The surface this binder covers is almost entirely helical, a stretch where nonpolar side chains are interspersed with polar and charged ones. It belongs to a CHC2-type zinc finger protein from Rhodanobacteraceae, and our sequence may be just one domain of that protein.

Here is the target: MRGPSGIDVEVSAPVRCATPLDVVLCRLVGARPSANGWRADCPVGHSSRGSLSICERDDGAVMLHCFAGCSAADVVASAGLTLANLFPSRPRNDSPEDRRAARAAFRSAAWGAALGVLAMESTVIEIAAETIARGEPMTPDDMGRVHLATNRIRDAREVLHGR

And here is the starting design, a 78-residue minibinder: MRRFSSEDFRRLADALRRAIRALRELPISDELRDLVIEAAEIRIEILENNPAPSEELARSTLRAVARMVRIVERFRRR

A model of the two together, with the target as the first chain:
């Protein structure tokens, strides 16, 4: 009870001071947190549940993606919003200095994320190589994890090169 | 509190290059060998293109070099 498992972070109520994200989430059905932001039912009304992905950019703008292929314009209109509701009321830090700082911060975070992926996933592959070096067999689950690690490393490299 | 100099980061990149060279010569699965090498090459890019690498980057790189050396040693004992 009082151990590490009790360190849950409380989530702010959706009706607090209206950021663009708060405004969007208040208009959606089935909104719930996910690893990269939020998921919700698409307000266009197709039968796929949880098909709408919502995340917030560093500048406070909201990104929407419907896996059923609906346009962002249709999604926001169906939720009773306009595209302008996806953006902060005023531009934040629009000076040339602030834009330069934002690009530098994004680049640093991208390098840090890529390094984090490399540290985690390369260890998985290195352990697999050590297992084979000892003459031990790889289980199907182990091989599946190696393939996942491989894909993640390649995605991280694309972030560094493709920016 | 330890600090890593720019010379230390150059030495880490050189250690990775030596480890890559040793791995390329091993008769092991091309897929696994190539993936370990690719990850090390990306790490070299980070070390050489980031003028102020963090201590965490340096520590992570030291661990990677040590593991790569261990892989080489285990295959040479087989």
């Amino acid at each position: 009870m009082r151990g590490p498992s009790g360190i849950d972070v409380e989530v702010s109520a959706p009706v607090r001071c209206a950021t663009p994200l708060d405004v969007v989430l208040c208009r959606l059905v089935g909104a719930r947190p996910s690893a990269n932001g939020w998921r919700a039912d698409c307000p266009v009304g197709h039968s796929s549940r949880g098909s709408l992905s919502i995340c917030e950019r560093d500048d406070g703008a909201v990104m929407l993606h419907c896996f059923a292929g609906c346009s962002a314009a249709d999604v926001v209109a169906s939720a009773g919003l306009t595209l302008a509701n996806l953006f902060p009321s005023r531009p934040r830090n629009d000076s040339p200095e602030d834009r330069r700082a934002a690009r530098a911060a994004f680049r640093s975070a991208a390098w840090g994320a890529a390094l984090g992926v490399l540290a985690m996933e390369s260890t998985v592959i290195e352990i697999a190589a050590e297992t084979i070096a000892r003459g031990e067999p790889m289980t199907p689950d182990d091989m599946g994890r190696v393939h996942l690690a491989t894909n993640r490393i390649r995605d991280a490299r694309e972030v560094l090169h493709g920016r | 509190m330890r600090r890593f100099s720019s010379e230390d980061f150059r030495r880490l990149a050189d250690a990775l290059r030596r480890a890559i060279r040793a791995l390329r010569e091993l008769p092991i699965s091309d897929e696994l060998r190539d993936l370990v090498i690719e990850a090390a090459e990306i790490r070299i890019e980070i070390l050489e293109n980031n003028p102020a690498p963090s201590e965490e980057l340096a520590r992570s790189t030291l661990r990677a070099v040590a593991r790569m050396v261990r892989i080489v040693e285990r295959f040479r004992r087989r």

Every structure and binding effect we will see is predicted by computer, and none is measured at the bench. Each step makes a substitution in the incumbent, the best design so far. The starting design is our first incumbent, and it has no reliably predicted position on the target.

We begin in the binder's third helix. What A64S is predicted to do to binding is strengthen it. With alanine there is no dependable pose; with serine there is one, and the new hydroxyl makes a hydrogen bond to the target's Glu126. That small polar anchor plausibly helps fix the helix in place. We carry A64S forward.

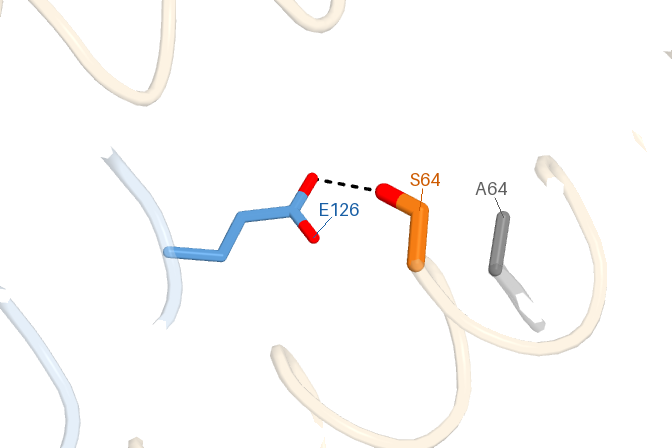
A64S beside the target's Glu126, with the old side chain in gray, the new one in orange and target residues in blue. Each close-up shows one of several predicted models, with close polar atoms joined by dashes; the text counts only contacts that most of the models share.

Our predicted summary for R67L, a turn further along, is a major setback. The arginine lies against the target's Glu126, Ile127 and Glu130 and forms salt bridges with both glutamates. Leucine has no charge to offer this acidic patch, which probably explains why the pose becomes uncertain. We keep the arginine.

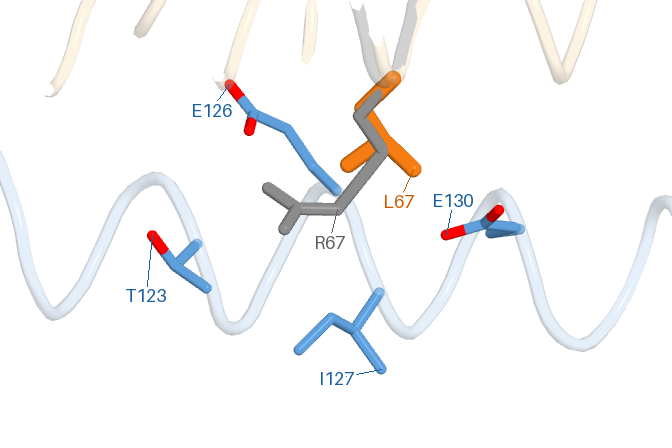
R67L, laid onto the earlier pose, with the target's Thr123, Glu126, Ile127 and Glu130.

Were the binder to take on E38Q, in its second helix, the expected result would be a large loss of binding. Glu38 forms a salt bridge with the target's Arg154. Glutamine has nearly the same shape but is neutral, and no trustworthy pose remains, so the charge seems to matter. The glutamate stays.

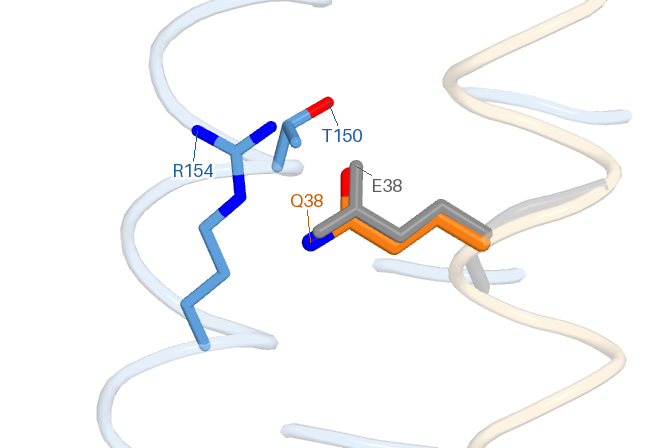
E38Q, laid onto the earlier pose, with the target's Thr150 and Arg154.

With E31Q in place, earlier in that helix, the binder is predicted to underperform the incumbent. Glu31 rests on the target's His147 and hydrogen-bonds to it, whereas glutamine finds no lasting partner. Elsewhere, the binder's Ile46 gains the target's Trp111, and its Phe75 loses Ile132. The carboxylate appears to suit the histidine better, and we keep it.

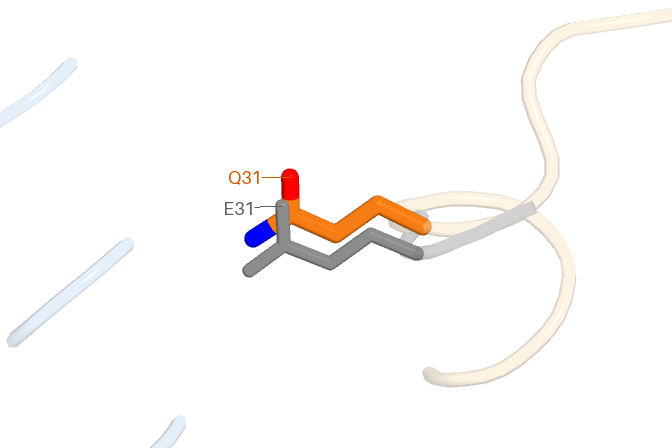
E31Q, with the old binder laid onto the new pose and no target residue near enough to draw.

What L57G, in the third helix, does to predicted binding is weaken it sharply. The leucine only grazes the target's Leu115, yet with glycine the pose is no longer reliable. So light a contact hardly explains this; glycine may also loosen the helix or leave a gap within the binder. Leu57 stays.

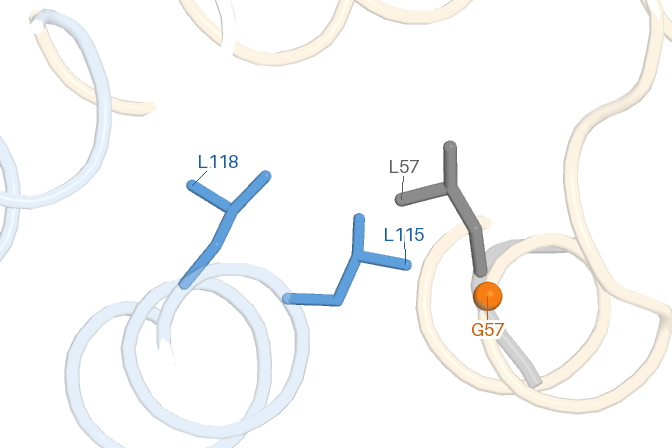
L57G, laid onto the earlier pose, with the target's Leu115 and Leu118.

The computed summary for I71M, later in the same helix, is a setback. Isoleucine sits against the target's Ala129 and Glu130, while methionine leaves the binder's placement in doubt. Both are hydrophobic, so perhaps this spot prefers a compact, branched side chain to a long, flexible one. We retain the isoleucine.

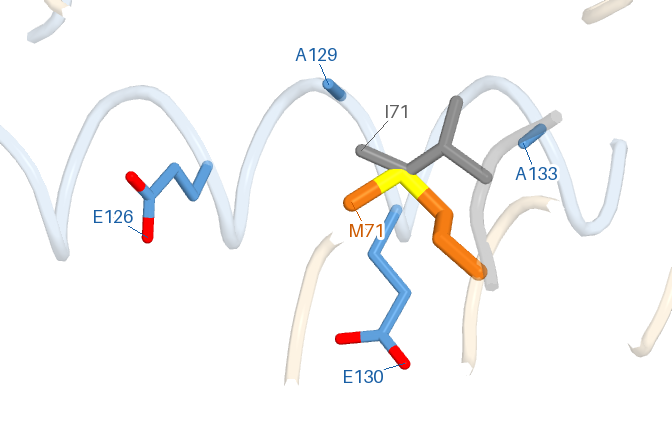
I71M with the target's Glu126, Ala129, Glu130 and Ala133.

Were the binder to adopt R74E, one turn on, we would expect essentially no change in binding. Arg74 leans on the target's Ala133 and Arg134, which puts two positive charges close together. Glutamate removes that repulsion and keeps both contacts, and the binder's Ile46 picks up the target's Trp111. Evidently reversing the charge is not enough, and the incumbent stands.

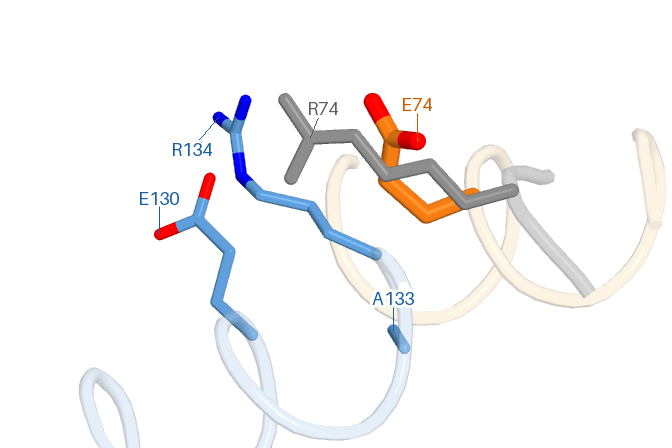
R74E with the target's Glu130, Ala133 and Arg134.

With S60E, also in the third helix, the binder is predicted to fall far short of the incumbent. The serine just brushes the target's Ala119, and with glutamate no convincing pose emerges. A longer, charged side chain may be hard to accommodate opposite a nonpolar alanine. We keep the serine.

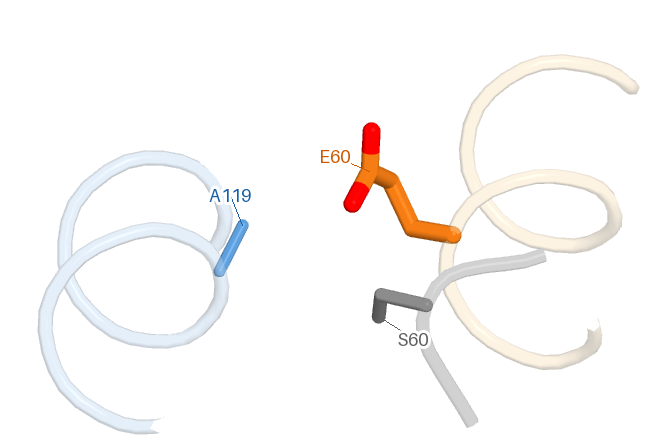
S60E with the target's Ala119.

What A39W is expected to do to binding is weaken it greatly. Ala39, in the middle of the second helix, lightly touches the target's Ser122, Ile125 and Ile153. Tryptophan leaves us without a dependable pose, most likely because its large ring cannot fit where the helices come so close. The alanine remains.

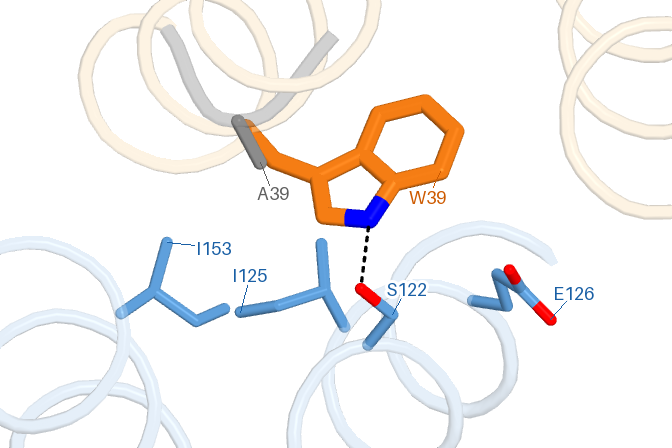
A39W with the target's Ser122, Ile125, Glu126 and Ile153.

The predicted summary for E38A is a setback. The salt bridge to the target's Arg154 disappears, alanine makes no steady contact, and the binder shifts. Its Leu35 trades the target's Thr150 for Ala129, its Leu32 trades Ala128 for Ala133, and its Val36 leaves Ile125. Both neutral replacements suggest that this charge holds the helix in register, though the contacts do not say why alanine costs less than glutamine. Glu38 stays.

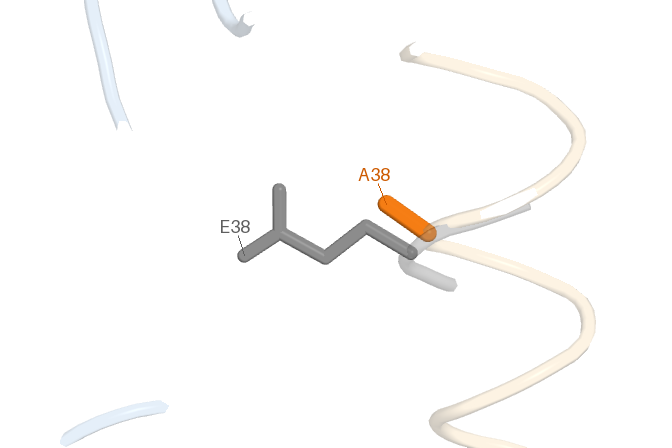
E38A, with the old binder laid onto the new pose and no target residue near enough to draw.

Were the binder to take on R74L, the modelled result would be an improvement in binding. Like the arginine, leucine lies against the target's Ala133 and Arg134, but without the like-charge repulsion. The binder's Leu32 also gains the target's Met143 and Val146. Since glutamate removed the repulsion to no benefit, this site probably rewards a nonpolar side chain against the alanine and the arginine's hydrocarbon stem. The incumbent is now A64S/R74L.

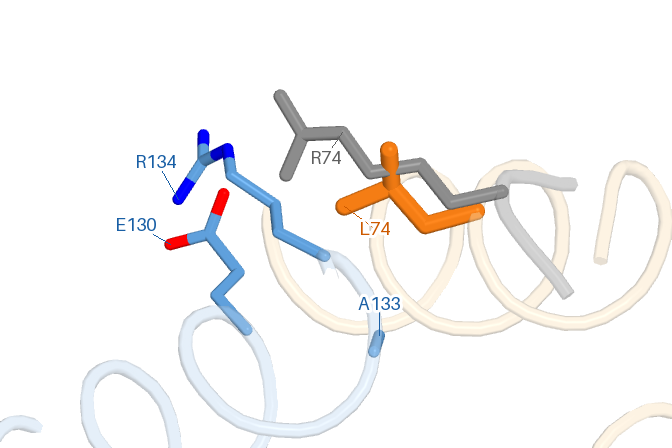
R74L with the target's Glu130, Ala133 and Arg134.

With I42V in the second helix, the binder is expected to underperform this incumbent. Isoleucine packs against the target's Ile153 and Arg157. Valine keeps both and adds Leu118, while the binder's Leu32 loses the target's Met143. These contacts give no clear explanation, although the shorter side chain may fill the space less well. We keep Ile42.

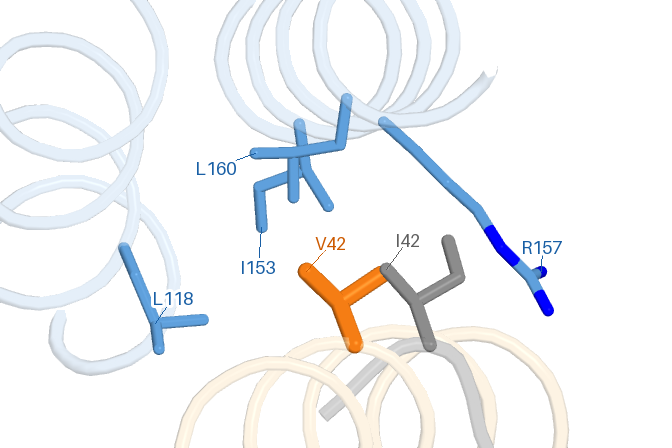
I42V with the target's Leu118, Ile153, Arg157 and Leu160.

What S64A, a return to the starting residue, does to computed binding is weaken it severely. The hydrogen bond to the target's Glu126 dwindles to a faint touch. The binder's Ile46 also loses the target's Leu118, and its Arg70 ends up near the target's like-charged Arg134. This supports the hydroxyl as an anchor even with Leu74 present, and the serine stays.

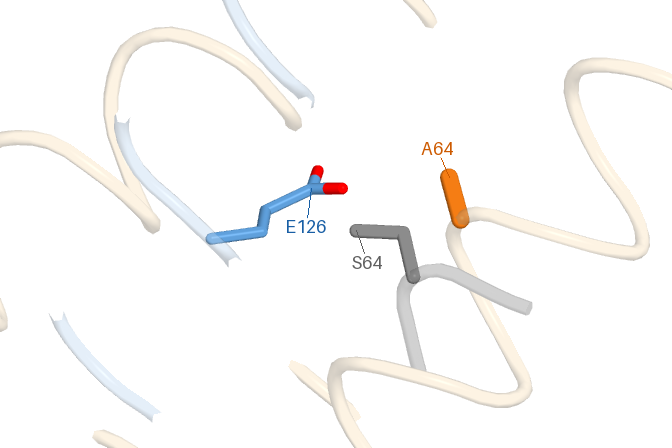
S64A with the target's Glu126.

The predicted summary for F75L, near the end of the third helix, is an improvement. Both side chains rest on the target's Ala133, so the contact changes lie elsewhere. The binder's Ile28, Glu31 and Leu35 gain the target's Ala129, Met143 and His147, respectively, while its Leu32, Val36 and Ile46 lose Val146, Glu126 and Leu118. The smaller leucine may let the binder settle more comfortably, though that mixed exchange does not prove it. We carry forward A64S/R74L/F75L.

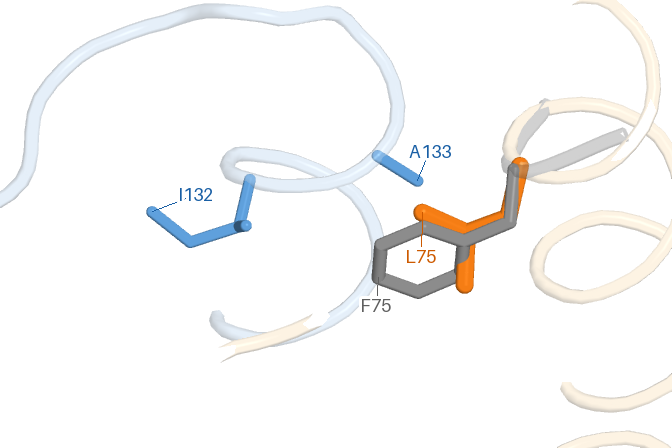
F75L with the target's Ile132 and Ala133.

Were the binder to acquire A39Q, the prediction would be a heavy loss of binding. Where alanine skims the target's Ile125 and Ile153, glutamine presses against both, and against Thr150, to which it hydrogen-bonds. The binder's Ile42, Arg43 and Glu45 gain contacts too, but its Ile28 and Leu32 lose the target's Ala129, and Leu32 also loses Ala128. As with tryptophan, the likely trouble is size, here perhaps levering one end of the helix away. We keep Ala39.

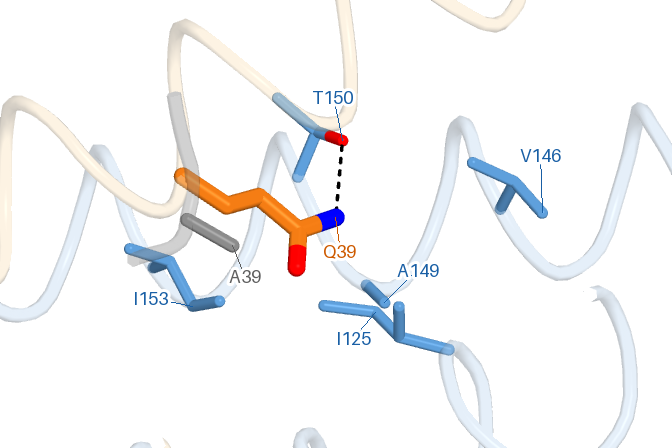
A39Q with the target's Ile125, Val146, Ala149, Thr150 and Ile153.

With E56K, early in the third helix, the binder is predicted to roughly match the incumbent. Glutamate makes glancing contact with the target's Gly112, Leu115 and Gly116, and lysine lies against Leu115. None of those partners is charged, which may be why the reversal matters so little. The incumbent stands.

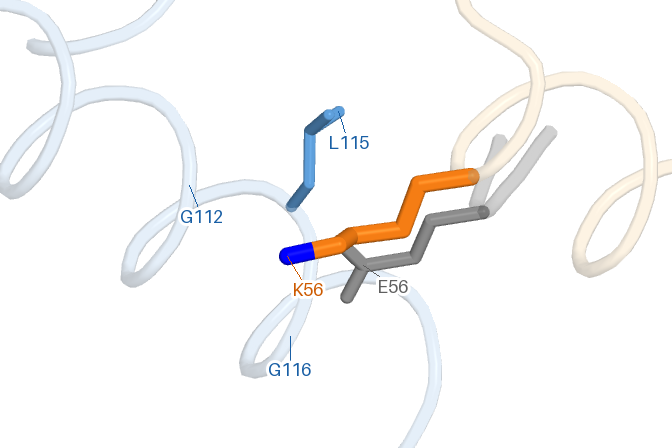
E56K with the target's Gly112, Leu115 and Gly116.

The best design overall is therefore A64S/R74L/F75L, predicted to bind far better than the start and to form a well-defined interface.

Here is its sequence: MRRFSSEDFRRLADALRRAIRALRELPISDELRDLVIEAAEIRIEILENNPAPSEELARSTLRSVARMVRIVELLRRR

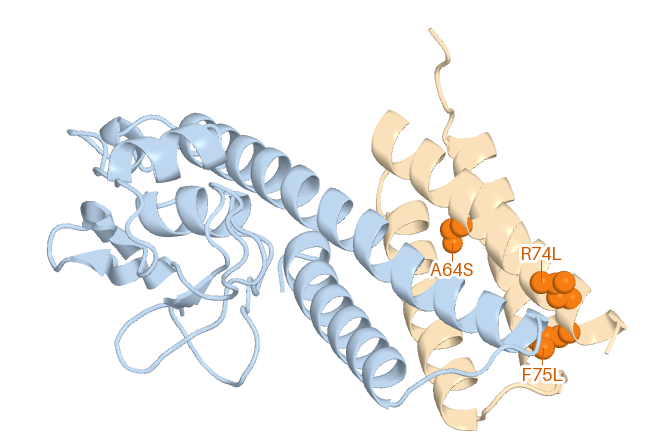
The whole final complex, with the target in pale blue, the binder in pale orange and side chains that differ from the start as orange spheres.

So what does this target want? The predictions favor two binder helices held by matched polar partners. On one, a small hydroxyl at position 64 and an arginine at 67 meet the target's Glu126. On the other, glutamates at 31 and 38 meet the target's His147 and Arg154. The final model also pairs the binder's Arg43, Glu45 and Arg70 with the target's Ser122, Arg157 and Glu130, respectively, though those positions go untested.

Around these anchors, the predictions favor aliphatic packing: isoleucines at 42 and 71, leucine at 57, and leucines at 74 and 75 over the target's Ala133, with the untested Leu32, Leu35 and Val36 adding further contact. Position 56 tolerates either charge. They disfavor neutralizing the charged anchors, removing the hydroxyl at 64, putting glycine at 57, or placing larger side chains at 39 and 60, even when, as at 39, the larger residue brings a new hydrogen bond.